# Editing a minibinder against a Pseudoxanthomonas NIPSNAP family protein

Target, a NIPSNAP family protein from Pseudoxanthomonas: MKQTVEIRSYNLKPGSRERFGRIAAETVMPMLVRWGTEVVRHGASEHDQDSYFLIRAYANLEDRQQRQDAFYGSDEWKLGPRESVLELIESFTSLVLELDSATIAGLRGESKQEGEEQA

Starting minibinder: QSESPEDRWREIYEAVREYIERNRGPPPDEDADADDAKRVGGVSFPQMVLIFFRLLRELARILFSQQ

Modelled complex:
Amino acid sequence: MKQTVEIRSYNLKPGSRERFGRIAAETVMPMLVRWGTEVVRHGASEHDQDSYFLIRAYANLEDRQQRQDAFYGSDEWKLGPRESVLELIESFTSLVLELDSATIAGLRGESKQEGEEQA
Amino acid sequence: QSESPEDRWREIYEAVREYIERNRGPPPDEDADADDAKRVGGVSFPQMVLIFFRLLRELARILFSQQ
Repeated sequence: MKQTVEIRSYNLKPGSRERFGRIAAETVMPMLVRWGTEVVRHGASEHDQDSYFLIRAYANLEDRQQRQDAFYGSDEWKLGPRESVLELIESFTSLVLELDSATIAGLRGESKQEGEEQA
Repeated sequence: QSESPEDRWREIYEAVREYIERNRGPPPDEDADADDAKRVGGVSFPQMVLIFFRLLRELARILFSQQ
């Protein structure tokens, strides 16, 4: 079964990645989840000191559009972390893919799947 | 279904390559976070390609660390 997956890379201002990562983990990712978005994985990129990635999954493109409209249009985003997040970013770019559910599970780290057989 | 880390990696790689070939120009402004994107700097197509292929290498480590 295929799902829509967005992979986003943030290029952050020098010295900003640790603060960006704290805001992401403590505020933004929990907020995305409350708004109905699956956060598959996020973290500091190992290939440099200023990149951070975010992987989100949706049922399909229409679901992605609806959930993104709701979240980024919300007062919770706009009046909460938006300014603190944007001030740390030099640029970001995203790509939107269709991936099999097993591949998404691999990116998630399989131990987060419900019903996964325990050792 | 993707049964091995190699199969999962191949699927991601091919999907990224196809996306990049289809989207050689900047994305349309109708994305929900377009106002946020305008607040920050842009990314050229060559930079985008480099960024995502570097990230793909990192995602390989995630996929191959499972077994």

Every structure and binding effect described here is a computed prediction, not a measurement.

## E11K+M48V

E11K+M48V is predicted to be deleterious. In the parent, the best design so far, E11 of helix 1 forms a salt bridge with target K2, packs against target L99 and D100, and hydrogen-bonds to target T103 and the D100 backbone. Lysine trades all this for a salt bridge with target D100. Binder position 48 only grazes target T93 with either side chain, so the lost network is the likelier cause.

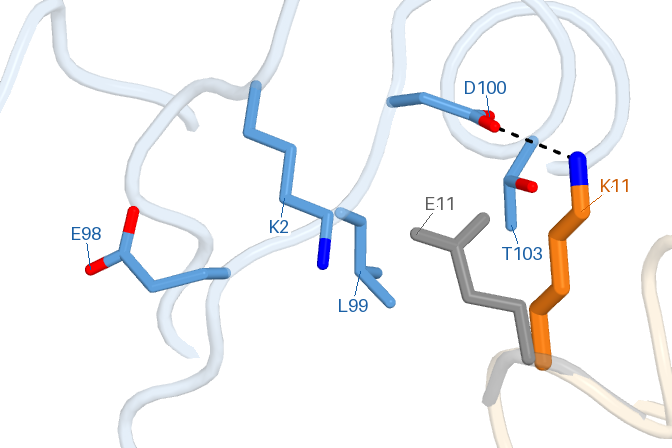
E11K near target K2, L99, D100 and T103, with the old side chain gray, the new one orange and target residues blue. The close-ups each come from a single predicted structure, whose polar contacts are dashed; some don't hold up in repeat predictions, and the text doesn't count them.

## Y19R+R54Y

By the score, Y19R+R54Y is far inferior. The parent's Y19 lies against target strand residues L95, V96 and L97, while its R54, in helix 3, rests on target H47. Arginine seems a poor match for that nonpolar strand, but the candidate has no reliable pose, and either edit could be responsible.

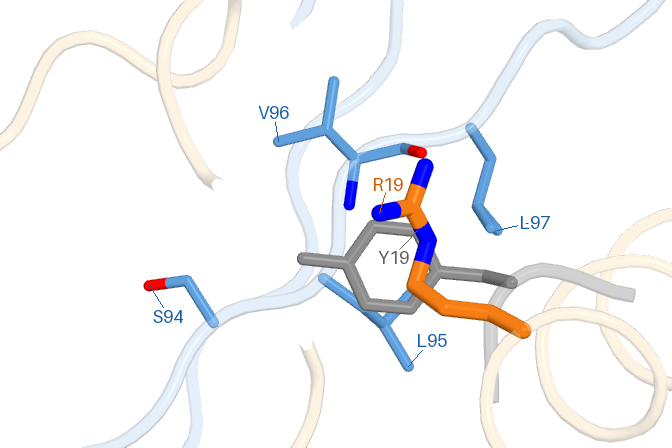
Y19R, laid onto the parent's pose, beside target S94, L95, V96 and L97.

## I12R+D33Y

I12R+D33Y is predicted to be strongly deleterious. Binder I12 packs against target L99, T103 and L107, whereas arginine finds no stable contact. In helix 2, Y33 still packs on target Y72 and F92 and hydrogen-bonds to target E6 and R8, but gives up aspartate's salt bridge to that arginine. Lost nonpolar packing and lost charge pairing may both contribute.

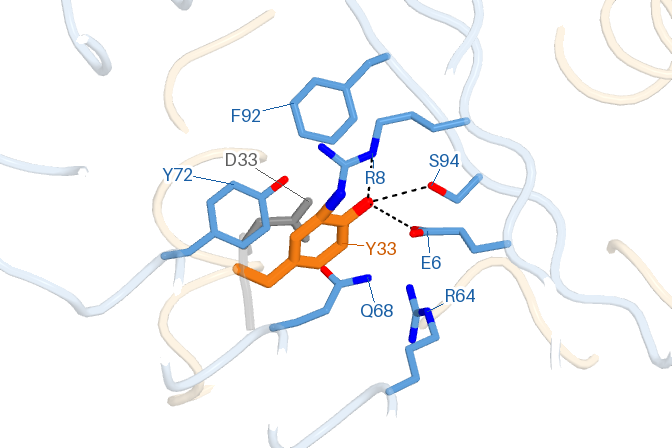
D33Y among target E6, R8, Q68, Y72 and F92.

## E11W

Alone, E11W is far inferior by the score. Tryptophan merely leans on target D100, losing glutamate's salt bridge, hydrogen bonds and contact with target L99. A bulky ring apparently cannot replace well-placed polar groups here.

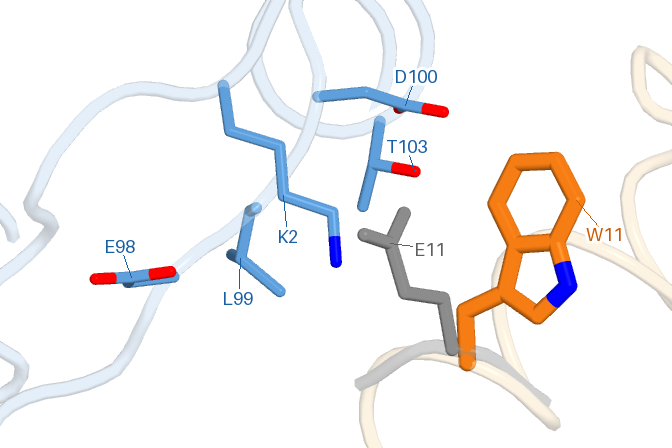
E11W near target K2, L99, D100 and T103.

## I51L+Q66E

The prediction for I51L+Q66E is deleterious. In helix 3, leucine barely reaches target T93, which isoleucine packs against. Near the binder's C terminus, Q66 hydrogen-bonds to the backbone of target G106, while glutamate makes no lasting contact, perhaps because it cannot donate a hydrogen bond. The two losses cannot be weighed separately.

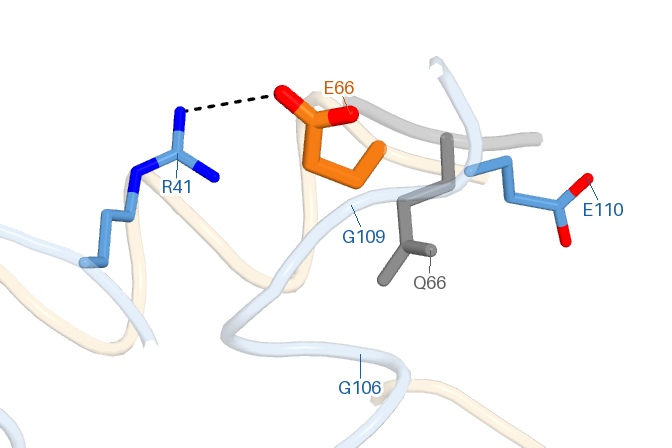
Q66E near target R41, G106 and G109.

## I12Y+E30T

I12Y+E30T is inferior to the parent by the score. Tyrosine packs on target I7 and L97 instead of L99, T103 and L107, suggesting that the ring does not fit where isoleucine sits. Binder loop position 30 only brushes the target before and after, though its edit may still contribute.

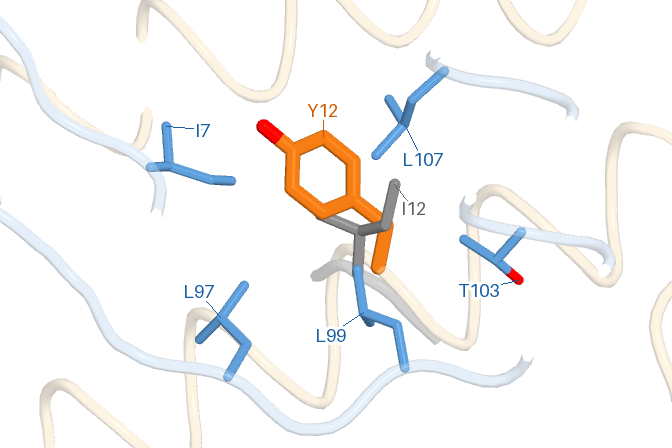
I12Y among target I7, L97, L99, T103 and L107.

## V16A+F52H

V16A+F52H is predicted to be neutral, so the parent stays. Alanine loosens valine's packing on target L95 and L97. Histidine keeps phenylalanine's contacts with target T93, S94 and L95 but loses I7. Binder I20, M48 and L59 gain packing contacts, which may compensate.

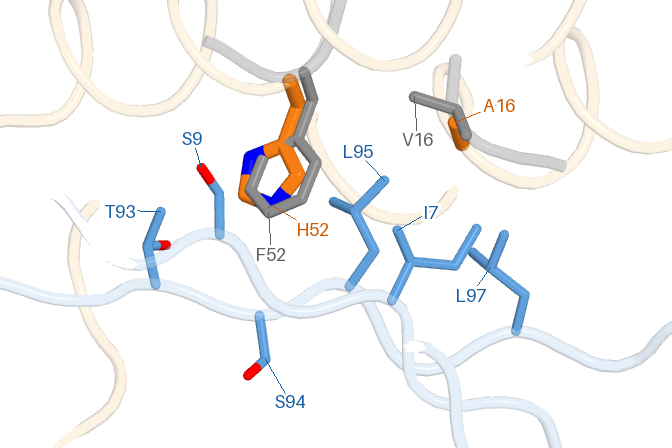
V16A and F52H beside target I7, T93, S94, L95 and L97.

## R54E

R54E is level with the parent by the score and is not kept. Both side chains pack against target H47. Tolerance of a reversed charge suggests that this contact depends little on electrostatics.

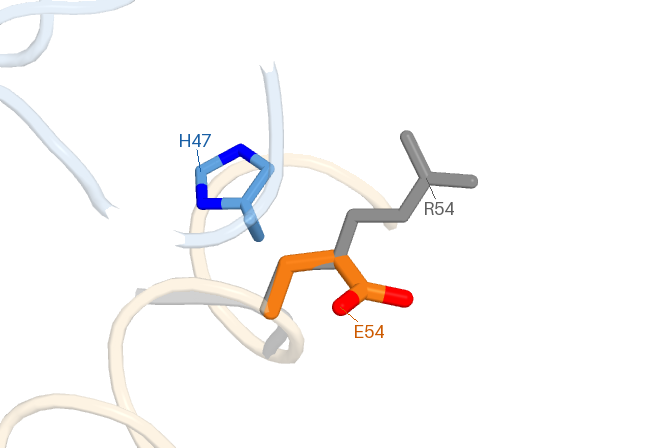
R54E beside target H47.

## I12Q+R54K

For I12Q+R54K, the predicted effect is strongly deleterious. No dependable pose emerges, so the new contacts are unknown. Lysine is a mild change at a binder position that accepts glutamate. Suspicion therefore falls on the polar glutamine, which replaces isoleucine's packing against target L99, T103 and L107, although it is not tested alone.

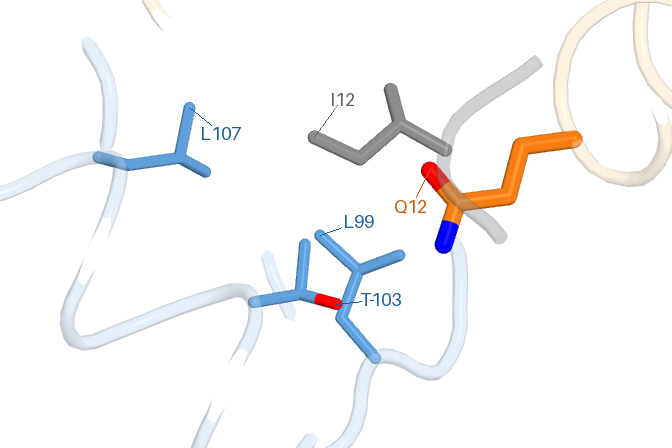
I12Q near target L99, T103 and L107.

## E11F+L55R

E11F+L55R is far inferior by the score, and its placement on the target is uncertain. Phenylalanine cannot make the polar bonds of binder E11, echoing the tryptophan result. Arginine introduces a charge where binder L55 packs against nonpolar target I7 and F53. Either could disrupt the interface.

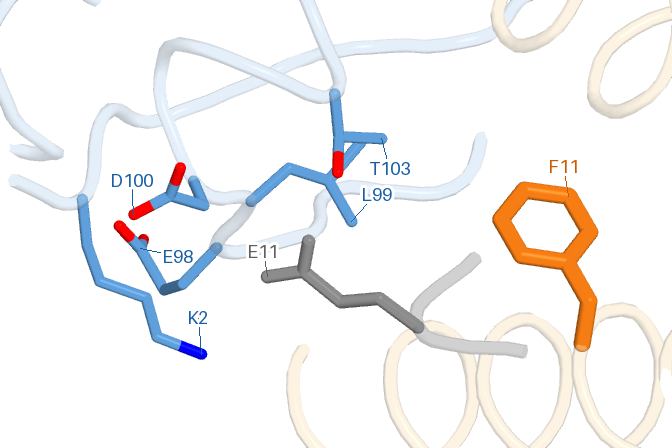
E11F, laid onto the parent's pose, near target K2, L99, D100 and T103.

## M48Y

M48Y is predicted to be beneficial, and this candidate becomes the parent. Methionine in helix 3 hardly reaches target T93. Tyrosine packs on target T93 and S94 and hydrogen-bonds to the S94 backbone. Its rigid ring and hydroxyl probably bridge a gap that neither methionine nor valine fills. Elsewhere, binder I20 and P27 gain contacts with target L95 and V96, while binder Y19 loses target L97.

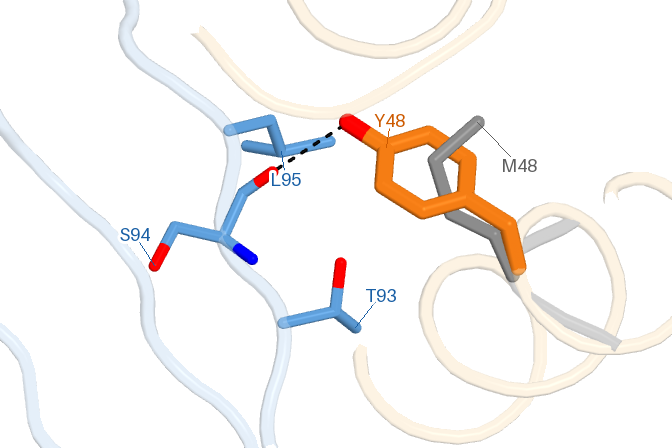
M48Y beside target T93, S94 and L95.

## E11Q

On the new parent, E11Q is predicted to be neutral and is not carried forward. Glutamine loses the salt bridge to target K2 but preserves packing on target L99 and hydrogen bonds to target T103 and the D100 backbone. It also bonds to the D100 side chain. Since lysine and tryptophan lose the hydrogen bonds and fare worse, shape and hydrogen bonding appear to matter more than negative charge.

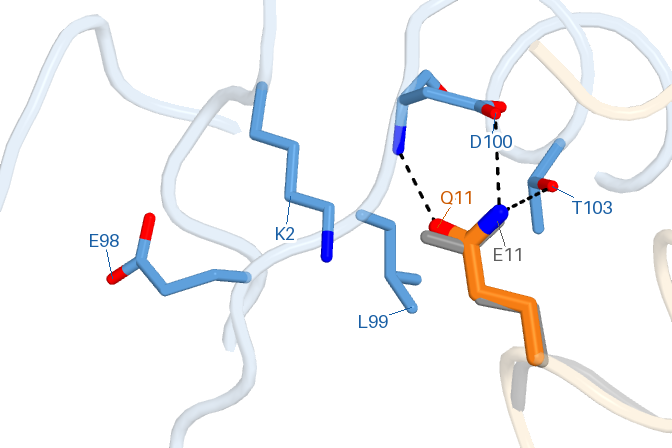
E11Q near target K2, L99, D100 and T103.

## D36M

By the score, D36M is on a par with the parent, which stays. In helix 2, D36 forms a salt bridge with target R82, hydrogen-bonds to target W77 and packs on target L86. Methionine drops the polar bonds and packs on target L86 and F92. This mixed surface seems to accept either chemistry.

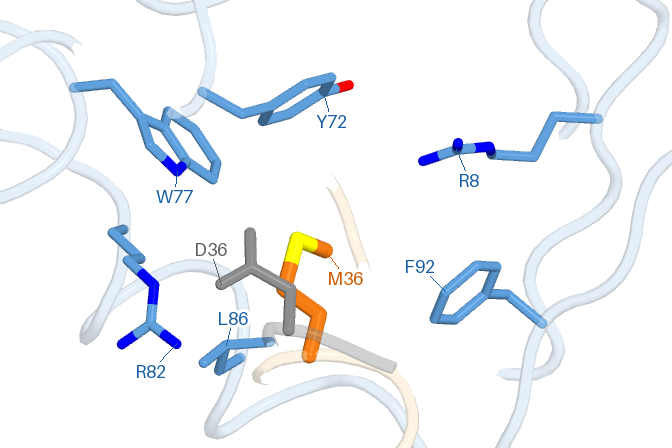
D36M among target W77, R82, L86 and F92.

## E3R+Q66N

E3R+Q66N comes out as neutral in the prediction, and neither edit is kept. Binder position 3 has no persistent target contact either way. Asparagine retains glutamine's hydrogen bond to the backbone of target G106, consistent with an amide suiting this site better than glutamate's carboxylate.

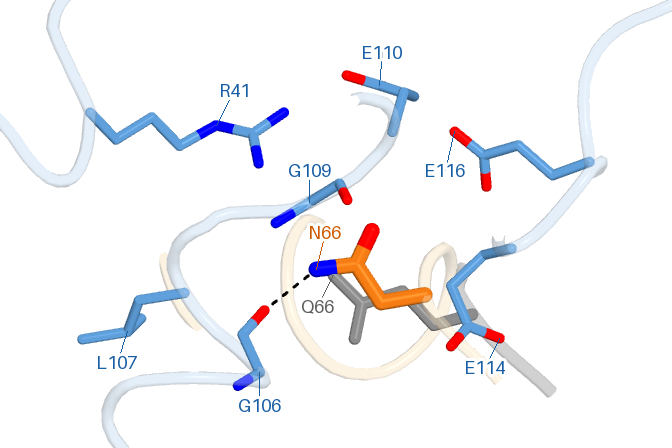
Q66N near target R41, G106, L107 and G109.

## F52R

The single edit F52R is predicted to be strongly deleterious. Phenylalanine packs against target I7, T93, S94 and L95, but arginine holds no steady contact, and binder I20, P27 and A37 also lose packing. Given that histidine is tolerated alongside V16A, this patch probably needs a compact ring rather than a long, charged chain.

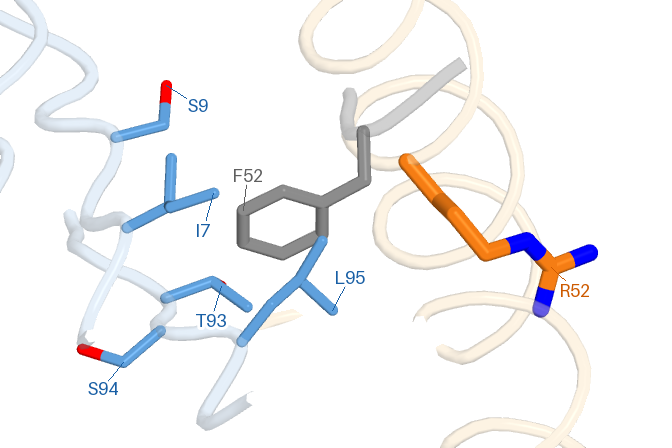
F52R beside target I7, T93, S94 and L95.

## Q1S+E58K

Q1S+E58K is superior by the score, and both edits pass into the parent. Binder position 1 has no stable target contact before or after. In helix 3, E58 packs along target S45, E46 and H47, hydrogen-bonding to the last two. Lysine exchanges these contacts for a salt bridge with target E46 and packing on target F53. Its positive tip and nonpolar stem plausibly explain the gain, though E58K is not tested alone.

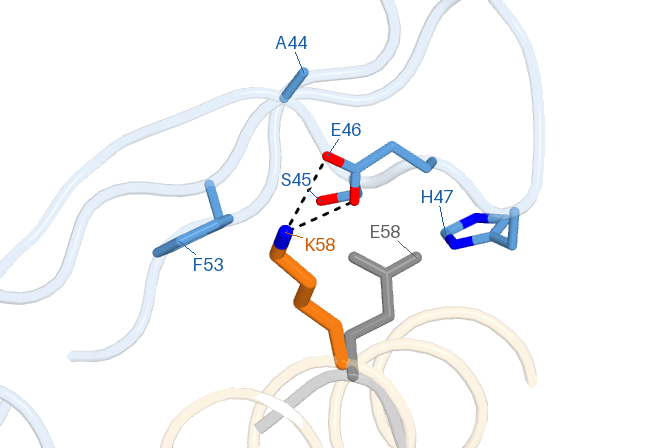
E58K near target S45, E46, H47 and F53.

## E11Q+R54T

The predicted effect of E11Q+R54T is neutral, leaving the parent unchanged. Glutamine again gives up the salt bridge to target K2 while hydrogen-bonding to target D100 and T103. Threonine packs on target H47 as arginine does. Both observations fit the earlier signs that charge is dispensable at these binder positions.

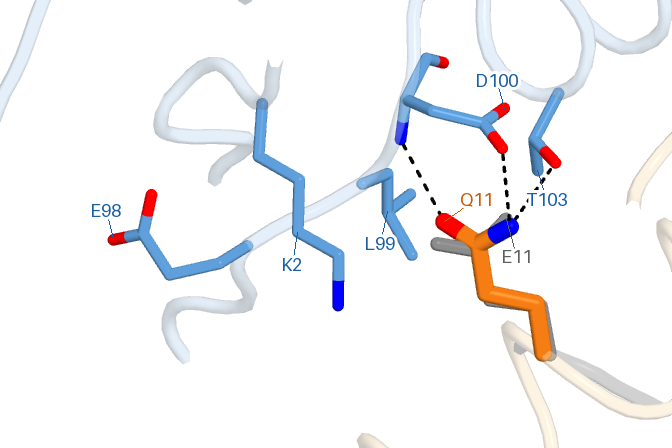
E11Q near target K2, L99, D100 and T103.

## The best design

The best design carries Q1S+M48Y+E58K. It is far superior to the start by the score, and its interface is predicted with confidence.

Final sequence: SSESPEDRWREIYEAVREYIERNRGPPPDEDADADDAKRVGGVSFPQYVLIFFRLLRKLARILFSQQ

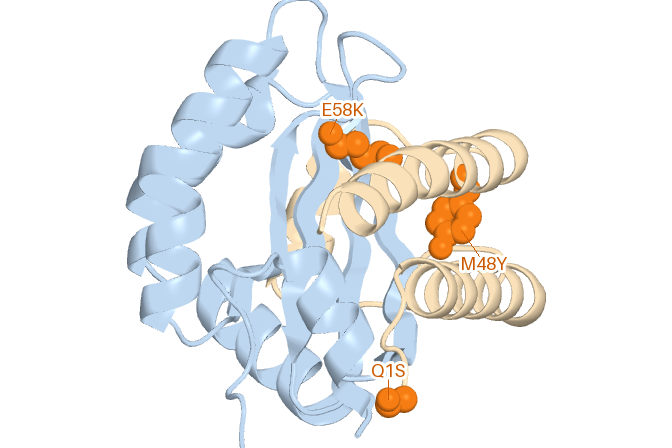
The final complex, with the target pale blue, the binder pale orange and side chains that differ from the start as orange spheres.

## What this target wants from a binder

The predictions favor aromatic side chains along the target strand from T93 to V96. Binder F52 supplies key packing, and Y48 adds packing and a backbone hydrogen bond. Binder Y19 also covers this strand, while I12 and L55 meet nonpolar patches around target L107 and F53, respectively. Paired edits make the evidence for these last three less direct.

Among polar contacts, the predictions favor glutamate or glutamine at binder position 11, bonding to target D100 and T103. They also appear to favor lysine at binder position 58, opposite target E46, and an amide at 66, facing the target G106 backbone. Binder D33 pairs with target R8, although its contribution is not isolated. Binder position 36 accepts aspartate or methionine, and 54 accepts arginine, glutamate or threonine.

The clearest things to avoid are arginine at binder position 52 and a bulky aromatic at 11. With less certainty, the predictions also disfavor lysine at 11, polar or oversized side chains at 12, arginine at 19 or 55, and glutamate at 66.